The starting design was a 70-residue minibinder modelled against a LysR substrate-binding domain-containing protein from Pseudomonas.

Target sequence: MYSLTVKTVPQLIMGLKIRRSELNIDLILGSNIDLLYKLKNMEVDAMLVSLDESTNDPDCEHLALFSDDIFLAVPTDSPFAEHHEVDLSDLREATFITLTQGFATHRDGVRVFQQAGFEPKVAMQVNDIFTLLSMVSSGVGYALLPGRIAAVYENRVRLIPLQSRYRMQQHIGVVFLKSKERDPNLLALLAECRMYANRLLEQAT

Starting sequence: HKTREELLAEGIDFFERMARNAPNDGTLDFYDIMARELAKTGDDILLQLALFFKSAEDFPKGRKIGINPF

The two are predicted to dock like this:
């Protein structure tokens, strides 16, 4: 599911545009660290990210939107592809591909392996999600990925749930400065975010 | 008077151009995913977003929303 890119962002932006029709909106893409720097220097007005320790800045607040689980990404011809879940300890000798350290997904993968009690054999680190997915689909290695990424490569990569003892979630949210919490444009964005989050809860039921 | 097919082509082209101009930190994937999804589904909200951003390129800068999609 790649909902952040093709559903969440379009719906939030177009909803905000409807509420404030004269507002022009630019998107600035970057890492959590780069965006937090920009937020604190008022170069961006809000950031939509996977919440982590770096986003717990004392000058900032956040609004949670939804959660996304971490899965094992395997080639469709993997022996694990038909499993309902995977015991990560079965993969001590497996080869993995990781994203670089600037990604929330890298940090969360490290935490999952720490829970499993081993260090993975890493064939390569990449900084591009399509390259990573191509390597997995070609059988170079496995990866730990959030569910929102898999929809792009559903037919060539399978996402297999981890056993509950390894469960790791990413929490997607909007981060903003406390000093700006009464800005009308920010309040309109937060209202759209709350409405969007409610629609996701309704779809889950 | 543009047709829906012409508008779709414009929207897809806009996202493809944004992907080509994206920084080298994974941000290319963000716009490439939007281009592929618009081409696959013709989603009205995604089309409206592309046309909104295209029409706004030559106007004063607005509010900036930071996004880390991965």
């Amino acid at each position: 599911m790649y909902s952040l890119t093709v559903k969440t962002v379009p719906q939030l932006i177009m909803g905000l545009k409807i509420r404030r029709s004269e507002l022009n909106i630019d998107l600035i893409l970057g890492s959590n660290i780069d965006l937090l720097y920009k937020l604190k220097n008022m170069e961006v007005d809000a950031m939509l990210v996977s919440l982590d320790e770096s986003t717990n800045d004392p000058d900032c607040e956040h609004l949670a939107l939804f959660s996304d689980d971490i899965f094992l990404a395997v080639p469709t011809d993997s022996p694990f592809a038909e499993h309902h879940e995977v015991d990560l300890s079965d993969l001590r000798e497996a080869t993995f591909i990781t994203l670089t350290q600037g990604f929330a997904t890298h940090r969360d993968g490290v935490r999952v392996f720490q829970q499993a009690g081993f260090e993975p054999k890493v064939a390569m680190q990449v900084n591009d999600i399509f390259t990573l997915l191509s390597m997995v689909s070609s059988g170079v290695g496995y990866a730990l990925l959030p569910g929102r990424i898999a929809a792009v490569y559903e037919n060539r990569v399978r996402l297999i749930p981890l056993q509950s003892r390894y469960r790791m979630q990413q929490h997607i949210g909007v981060v903003f400065l406390k000093s700006k919490e009464r800005d009308p444009n920010l309040l309109a964005l937060l209202a759209e975010c709350r409405m969007y989050a409610n629609r996701l809860l309704e779809q889950a039921t | 008077h543009k047709t829906r097919e012409e508008l779709l082509a414009e929207g897809i082209d806009f996202f493809e151009r944004m992907a080509r101009n994206a920084p080298n930190d994974g941000t290319l994937d963000f716009y490439d995913i939007m281009a592929r999804e618009l081409a696959k589904t013709g989603d009205d909200i995604l089309l409206q977003l592309a046309l909104f951003f295209k029409s706004a390129e030559d106007f004063p800068k607005g509010r900036k929303i930071g996004i880390n999609p991965f």

The binder's second helix lay against target V9, L29 and F130, and its third covered a largely nonpolar helical patch at target P10, I13 and M14. Binder residues 63 to 67 formed a strand that hydrogen-bonded to two stretches of target backbone, N24 to G30 and D45 to L48. At the tail, binder F70 rested on target F103, I129 and I149. All structures and outcomes here were computed, and none was measured in a lab.

As a result of D29Y+E37R+K61E+I65V, much of the predicted affinity was lost. Binder D29 had hydrogen-bonded to the backbone of target I129, and binder E37 to target Y2. Binder I65 had sat against target I25 and L189, while K61 was peripheral. This candidate could not be placed reliably, so no single edit could be blamed, and the start remained the incumbent.

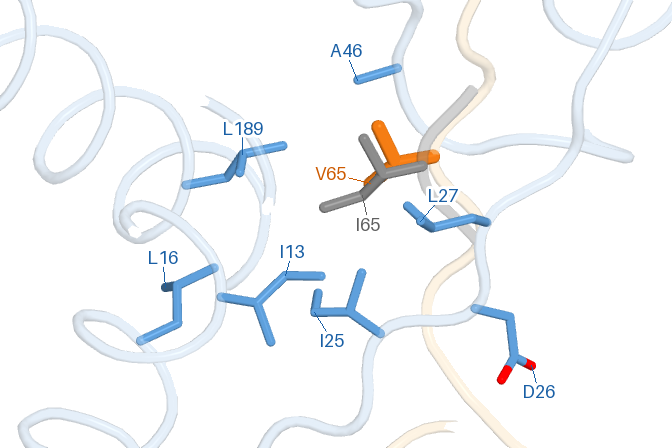
I65V beside target I25, L27 and L189, with the old side chain gray, the new one orange and target residues blue. Dashes in these pictures mark polar contacts in a single prediction; the text follows the consensus of the predictions, so the two can differ.

R63W, when placed in the incumbent, shifted predicted binding favorably. On the binder strand, arginine had formed salt bridges with target D45 and D183. Tryptophan gave those up but hydrogen-bonded to D183 and added contact with target L16, L186 and L189. Covering these leucines with a broad ring probably outweighed the lost charge pairing. The edit was carried forward.

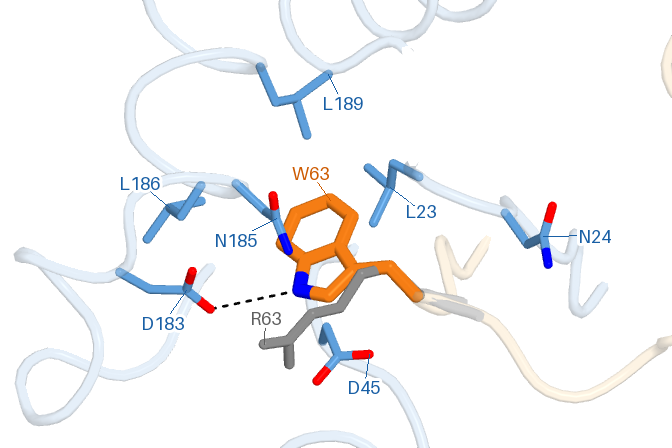
R63W among target D45, D183, L186 and L189.

The computed verdict on W63F was that it was inconsequential. Phenylalanine reached the same target residues but lacked the hydrogen bond to D183, suggesting that aromatic packing mattered more than that bond. The incumbent kept W63.

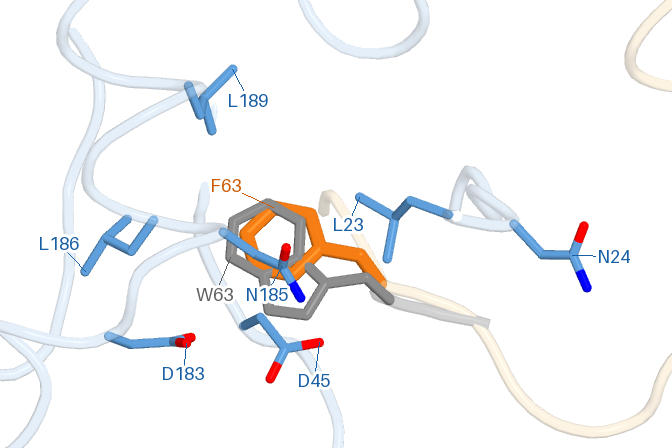
W63F near target L23, D183 and L186.

The W63L variant showed poorer predicted binding. Leucine preserved the backbone pairing but lost contact with target L16 and L186, along with the D183 bond. Since phenylalanine had managed without that bond, the smaller nonpolar surface was the likelier cause.

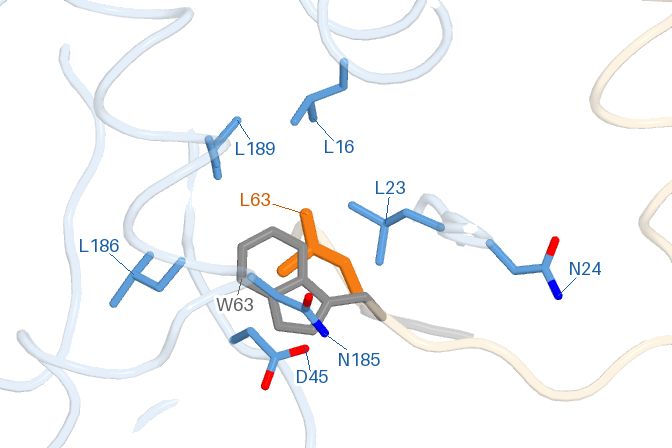
W63L near target L16, L186 and L189.

With I45M+L49K+W63R+G66Q, predicted affinity fell sharply, and no dependable bound arrangement emerged. The edits restored the less favored arginine, put a charge where binder L49 had met target P10, I13 and M14, and altered nearby binder I45. They also added a side chain at binder G66, whose backbone had paired with target A46 and L48. Buried charge or crowding may have contributed, but neither was isolated.

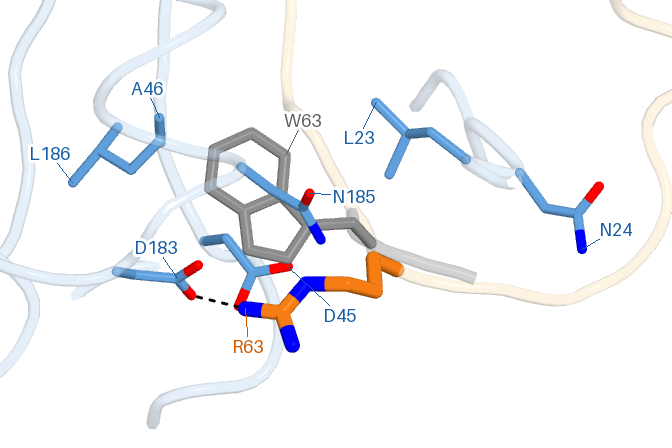
W63R beside target L23, D45 and D183.

Placed in the incumbent, Y31M shifted modelled binding unfavorably. In the second helix, tyrosine had only grazed target L27, and methionine only grazed target L29. Neighboring binder F30 lost its contact with L27, but the contacts offered no firm explanation.

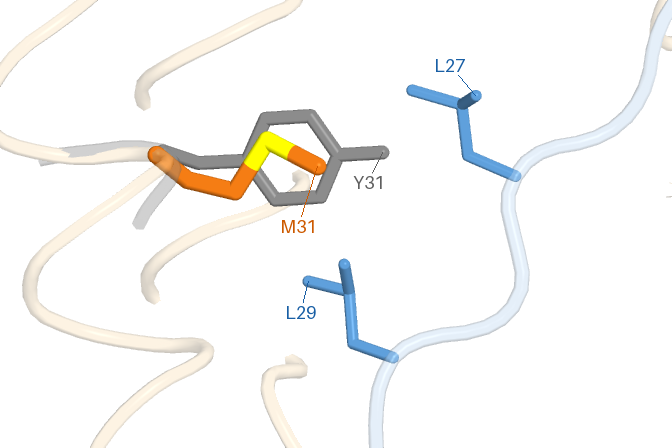
Y31M near target L27 and L29.

A56Q was predicted to be strongly beneficial. Alanine in the third helix had made no lasting contact, whereas glutamine reached target N24 and hydrogen-bonded to the backbone of target I25. Its longer, amide-tipped side chain apparently satisfied a backbone group that alanine could not. This candidate became the incumbent.

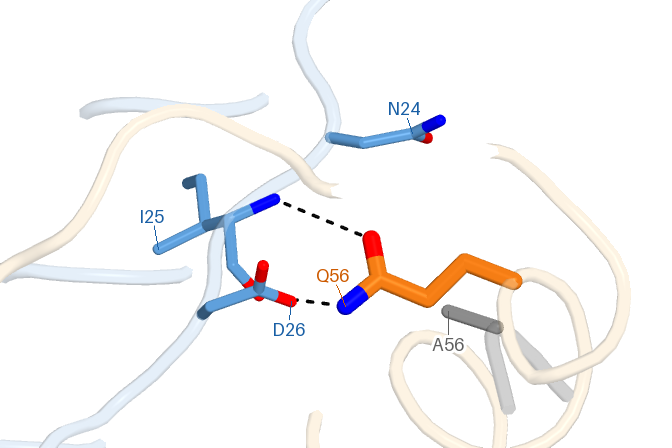
A56Q beside target N24, I25 and D26.

The F30E+E37Y+K64Y+I65W variant showed weaker computed binding. In the second helix, E30 lost phenylalanine's contact with target L27 and hydrogen-bonded to target T5, while Y37 exchanged a bond to target Y2 for one to K7. On the strand, Y64 gained target D26 but lost backbone pairing with A46, and W65 reached a wider nonpolar set including target L12, I13 and L48. Crowding there, or an acid near target L29, could have offset the added contact.

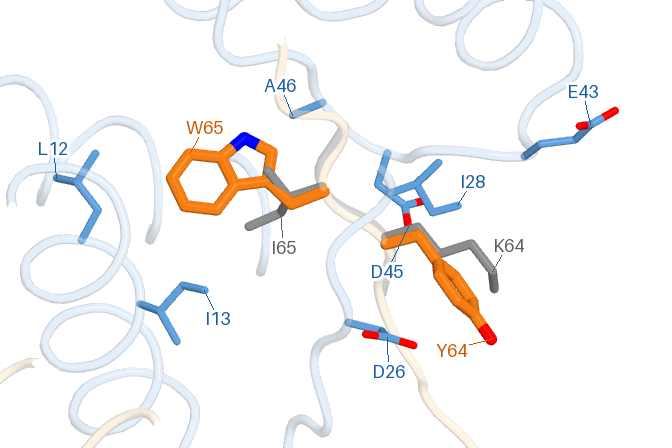
I65W and K64Y among target L12, I13, D26 and I28.

As a result of G26H+D32T+L46F+L49F, predicted affinity was gained. In the second helix, H26 reached target S31 and F103 and bonded to the G102 backbone, where glycine had merely brushed target L29. Binder T32, like the aspartate before it, hardly engaged. In the third helix, F46 added target V6 and K7 to leucine's contact with P10, and F49 added target L27. Fuller packing plausibly helped, though the credit could not be divided. All four edits were carried forward.

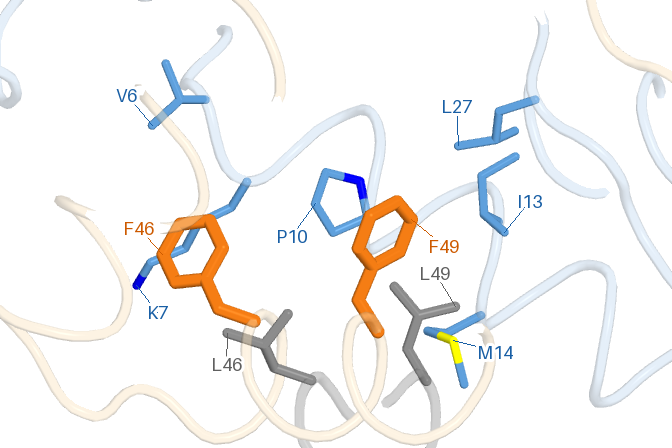
L49F and L46F against target V6, K7, P10, I13 and L27.

F46S, introduced into this new incumbent, moved predicted binding unfavorably. The small, polar serine scarcely reached target V6 and P10 and lost K7, suggesting that the ring's coverage of this target helix had been useful.

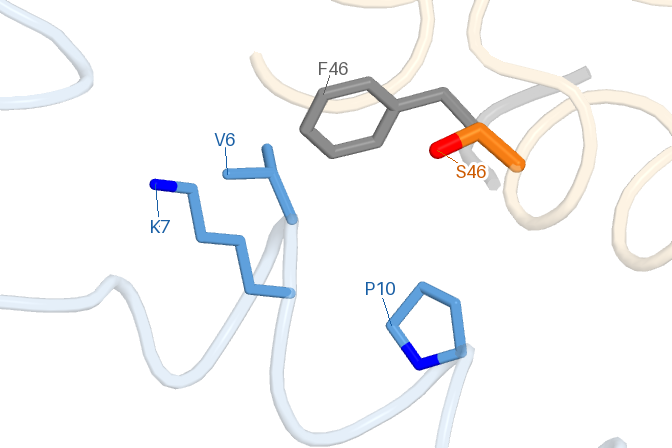
F46S facing target V6, K7 and P10.

The computed verdict on E37A+P60K+G62L+N68L was detrimental. Binder A37 gave up most of glutamate's contact with target V6 and V152, and position 60 stayed peripheral. In the loops flanking the strand, L62 touched target N24 and D26 but lost glycine's backbone bond to D26, while L68 lost asparagine's bond to target N32. Trading hydrogen bonds for nonpolar contact may have been a poor exchange at these polar sites.

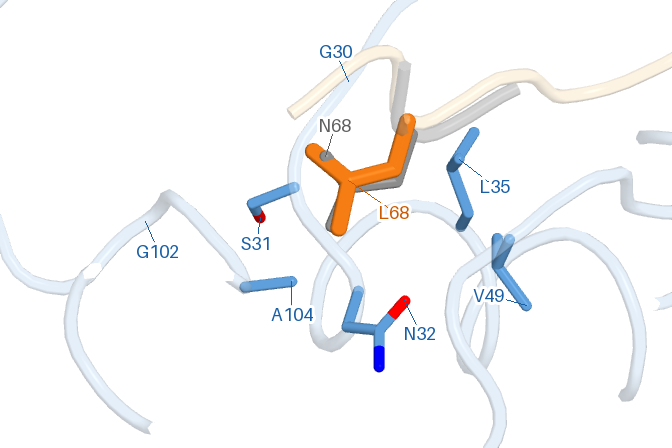
N68L among target S31, N32, V49 and A104.

The T27L+K40V+I65F+F70D variant showed far poorer predicted binding. Binder L27 settled onto target L29, and binder F65 reached target I13, L27 and L48, but binder V40 lost lysine's bond to the target A151 backbone. At the tail, D70 lost the ring's contact with target I129 and I149 and the backbone pairing with A104 and T105. That loss was a plausible cause, though it was never tested alone.

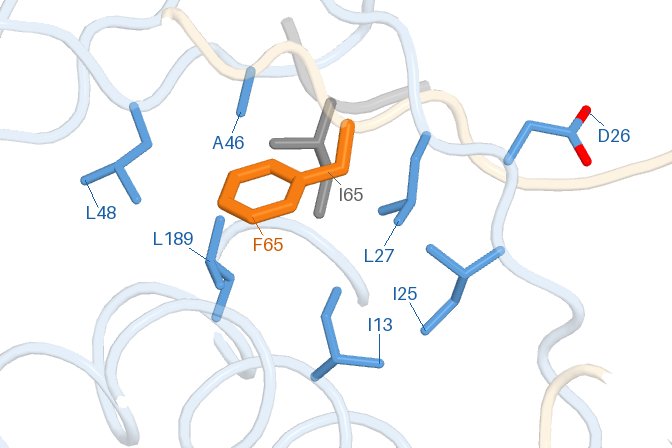
I65F among target I13, L27, L48 and L189.

With K40E, predicted affinity was neither gained nor lost. Glutamate in the second helix dropped the bond to the target A151 backbone and made no lasting replacement. That bond therefore looked dispensable, and unlikely to explain the previous candidate's fall.

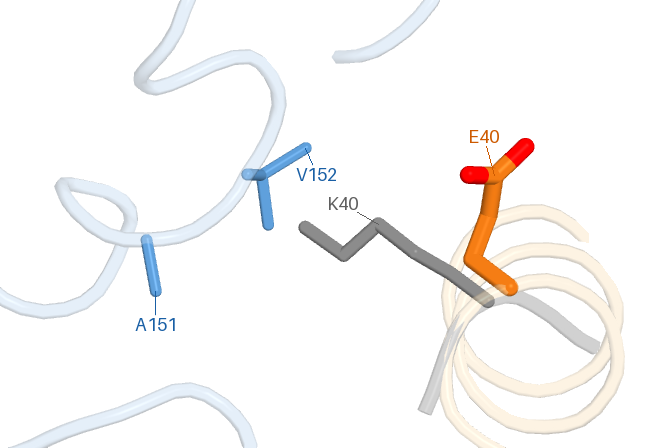
K40E near target A151 and V152.

K61L, when placed in the incumbent, left modelled binding where it was. The loop lysine had skimmed target N24 and D26, and leucine skimmed only D26, consistent with a position at the margin of the interface.

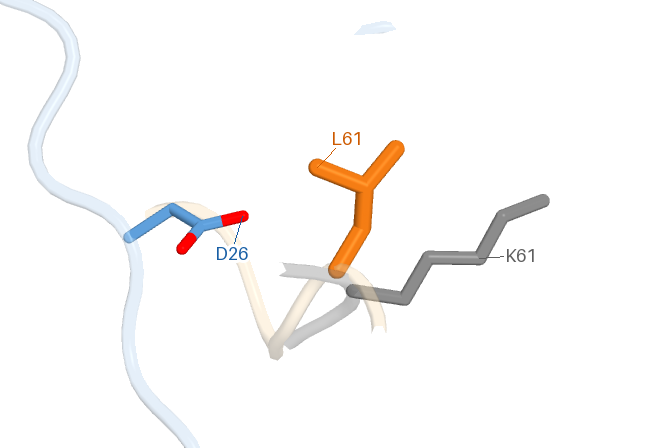
K61L near target D26.

R36A was predicted to be inconsequential. Alanine still met target F130 from the second helix, so arginine's length and charge apparently added little.

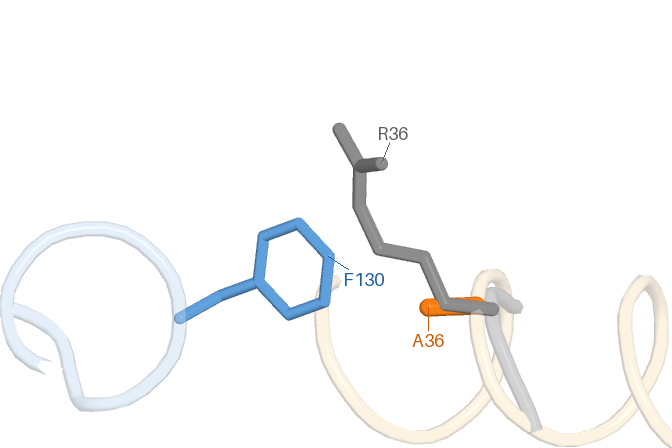
R36A beside target F130.

The F59N variant showed unchanged computed binding. In the loop before the strand, asparagine turned a glancing contact with target N24 into a hydrogen bond. A bond at such an edge may do little more than replace one to water.

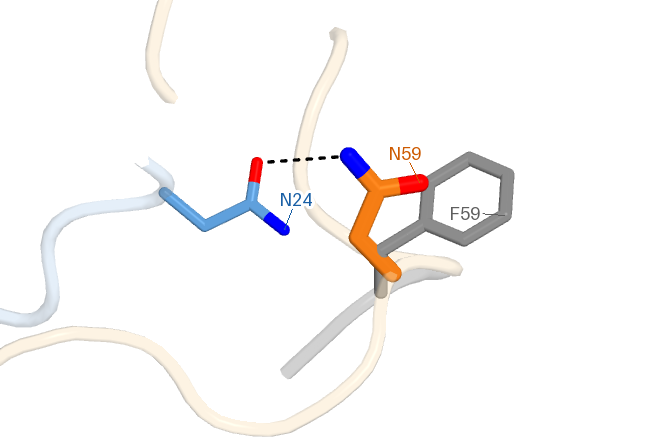
F59N beside target N24.

As a result of F46M, predicted affinity was lost. Methionine held target P10 but not V6 or K7, much as the original leucine had. Together with serine, this suggested that the site favored a broad ring and that hydrophobicity alone was insufficient.

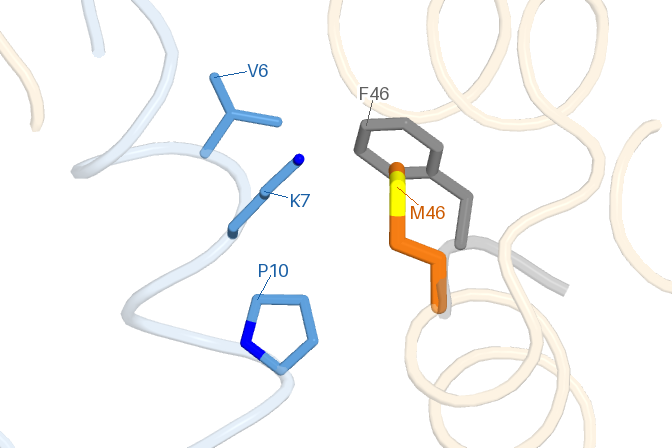
F46M facing target V6, K7 and P10.

The best design overall carried G26H+D32T+L46F+L49F+A56Q+R63W. Its predicted binding was far better than that of the start, and its interface was modelled with confidence.

Final sequence: HKTREELLAEGIDFFERMARNAPNDHTLDFYTIMARELAKTGDDIFLQFALFFKSQEDFPKGWKIGINPF

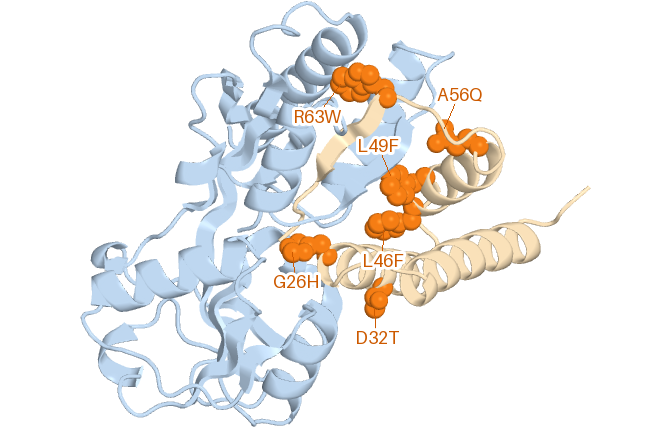
The whole final complex, with the target pale blue, the binder pale orange and side chains that differ from the start as orange spheres.

The predictions favored a binder whose strand paired with the target backbone on both sides while its helices covered the adjacent nonpolar surface. Single edits gave the clearest preferences: tryptophan or phenylalanine at binder 63 against target L16, L186 and L189, glutamine at binder 56 to reach the target I25 backbone, and phenylalanine at binder 46 across target V6, K7 and P10. Binder H26 and F49 had support only as part of a group, and the case for keeping F30, I65, G66, N68 and F70 likewise rested on combined edits. Binder positions 36, 40, 59 and 61 each tolerated the substitution tried alone, without benefit.

The predictions disfavored leucine or arginine at binder 63, serine or methionine at 46, and methionine at 31. More tentatively, they argued against charges at 30, 49 and 70 and bulky rings at 65, where reaching more of the target did not coincide with better predicted binding.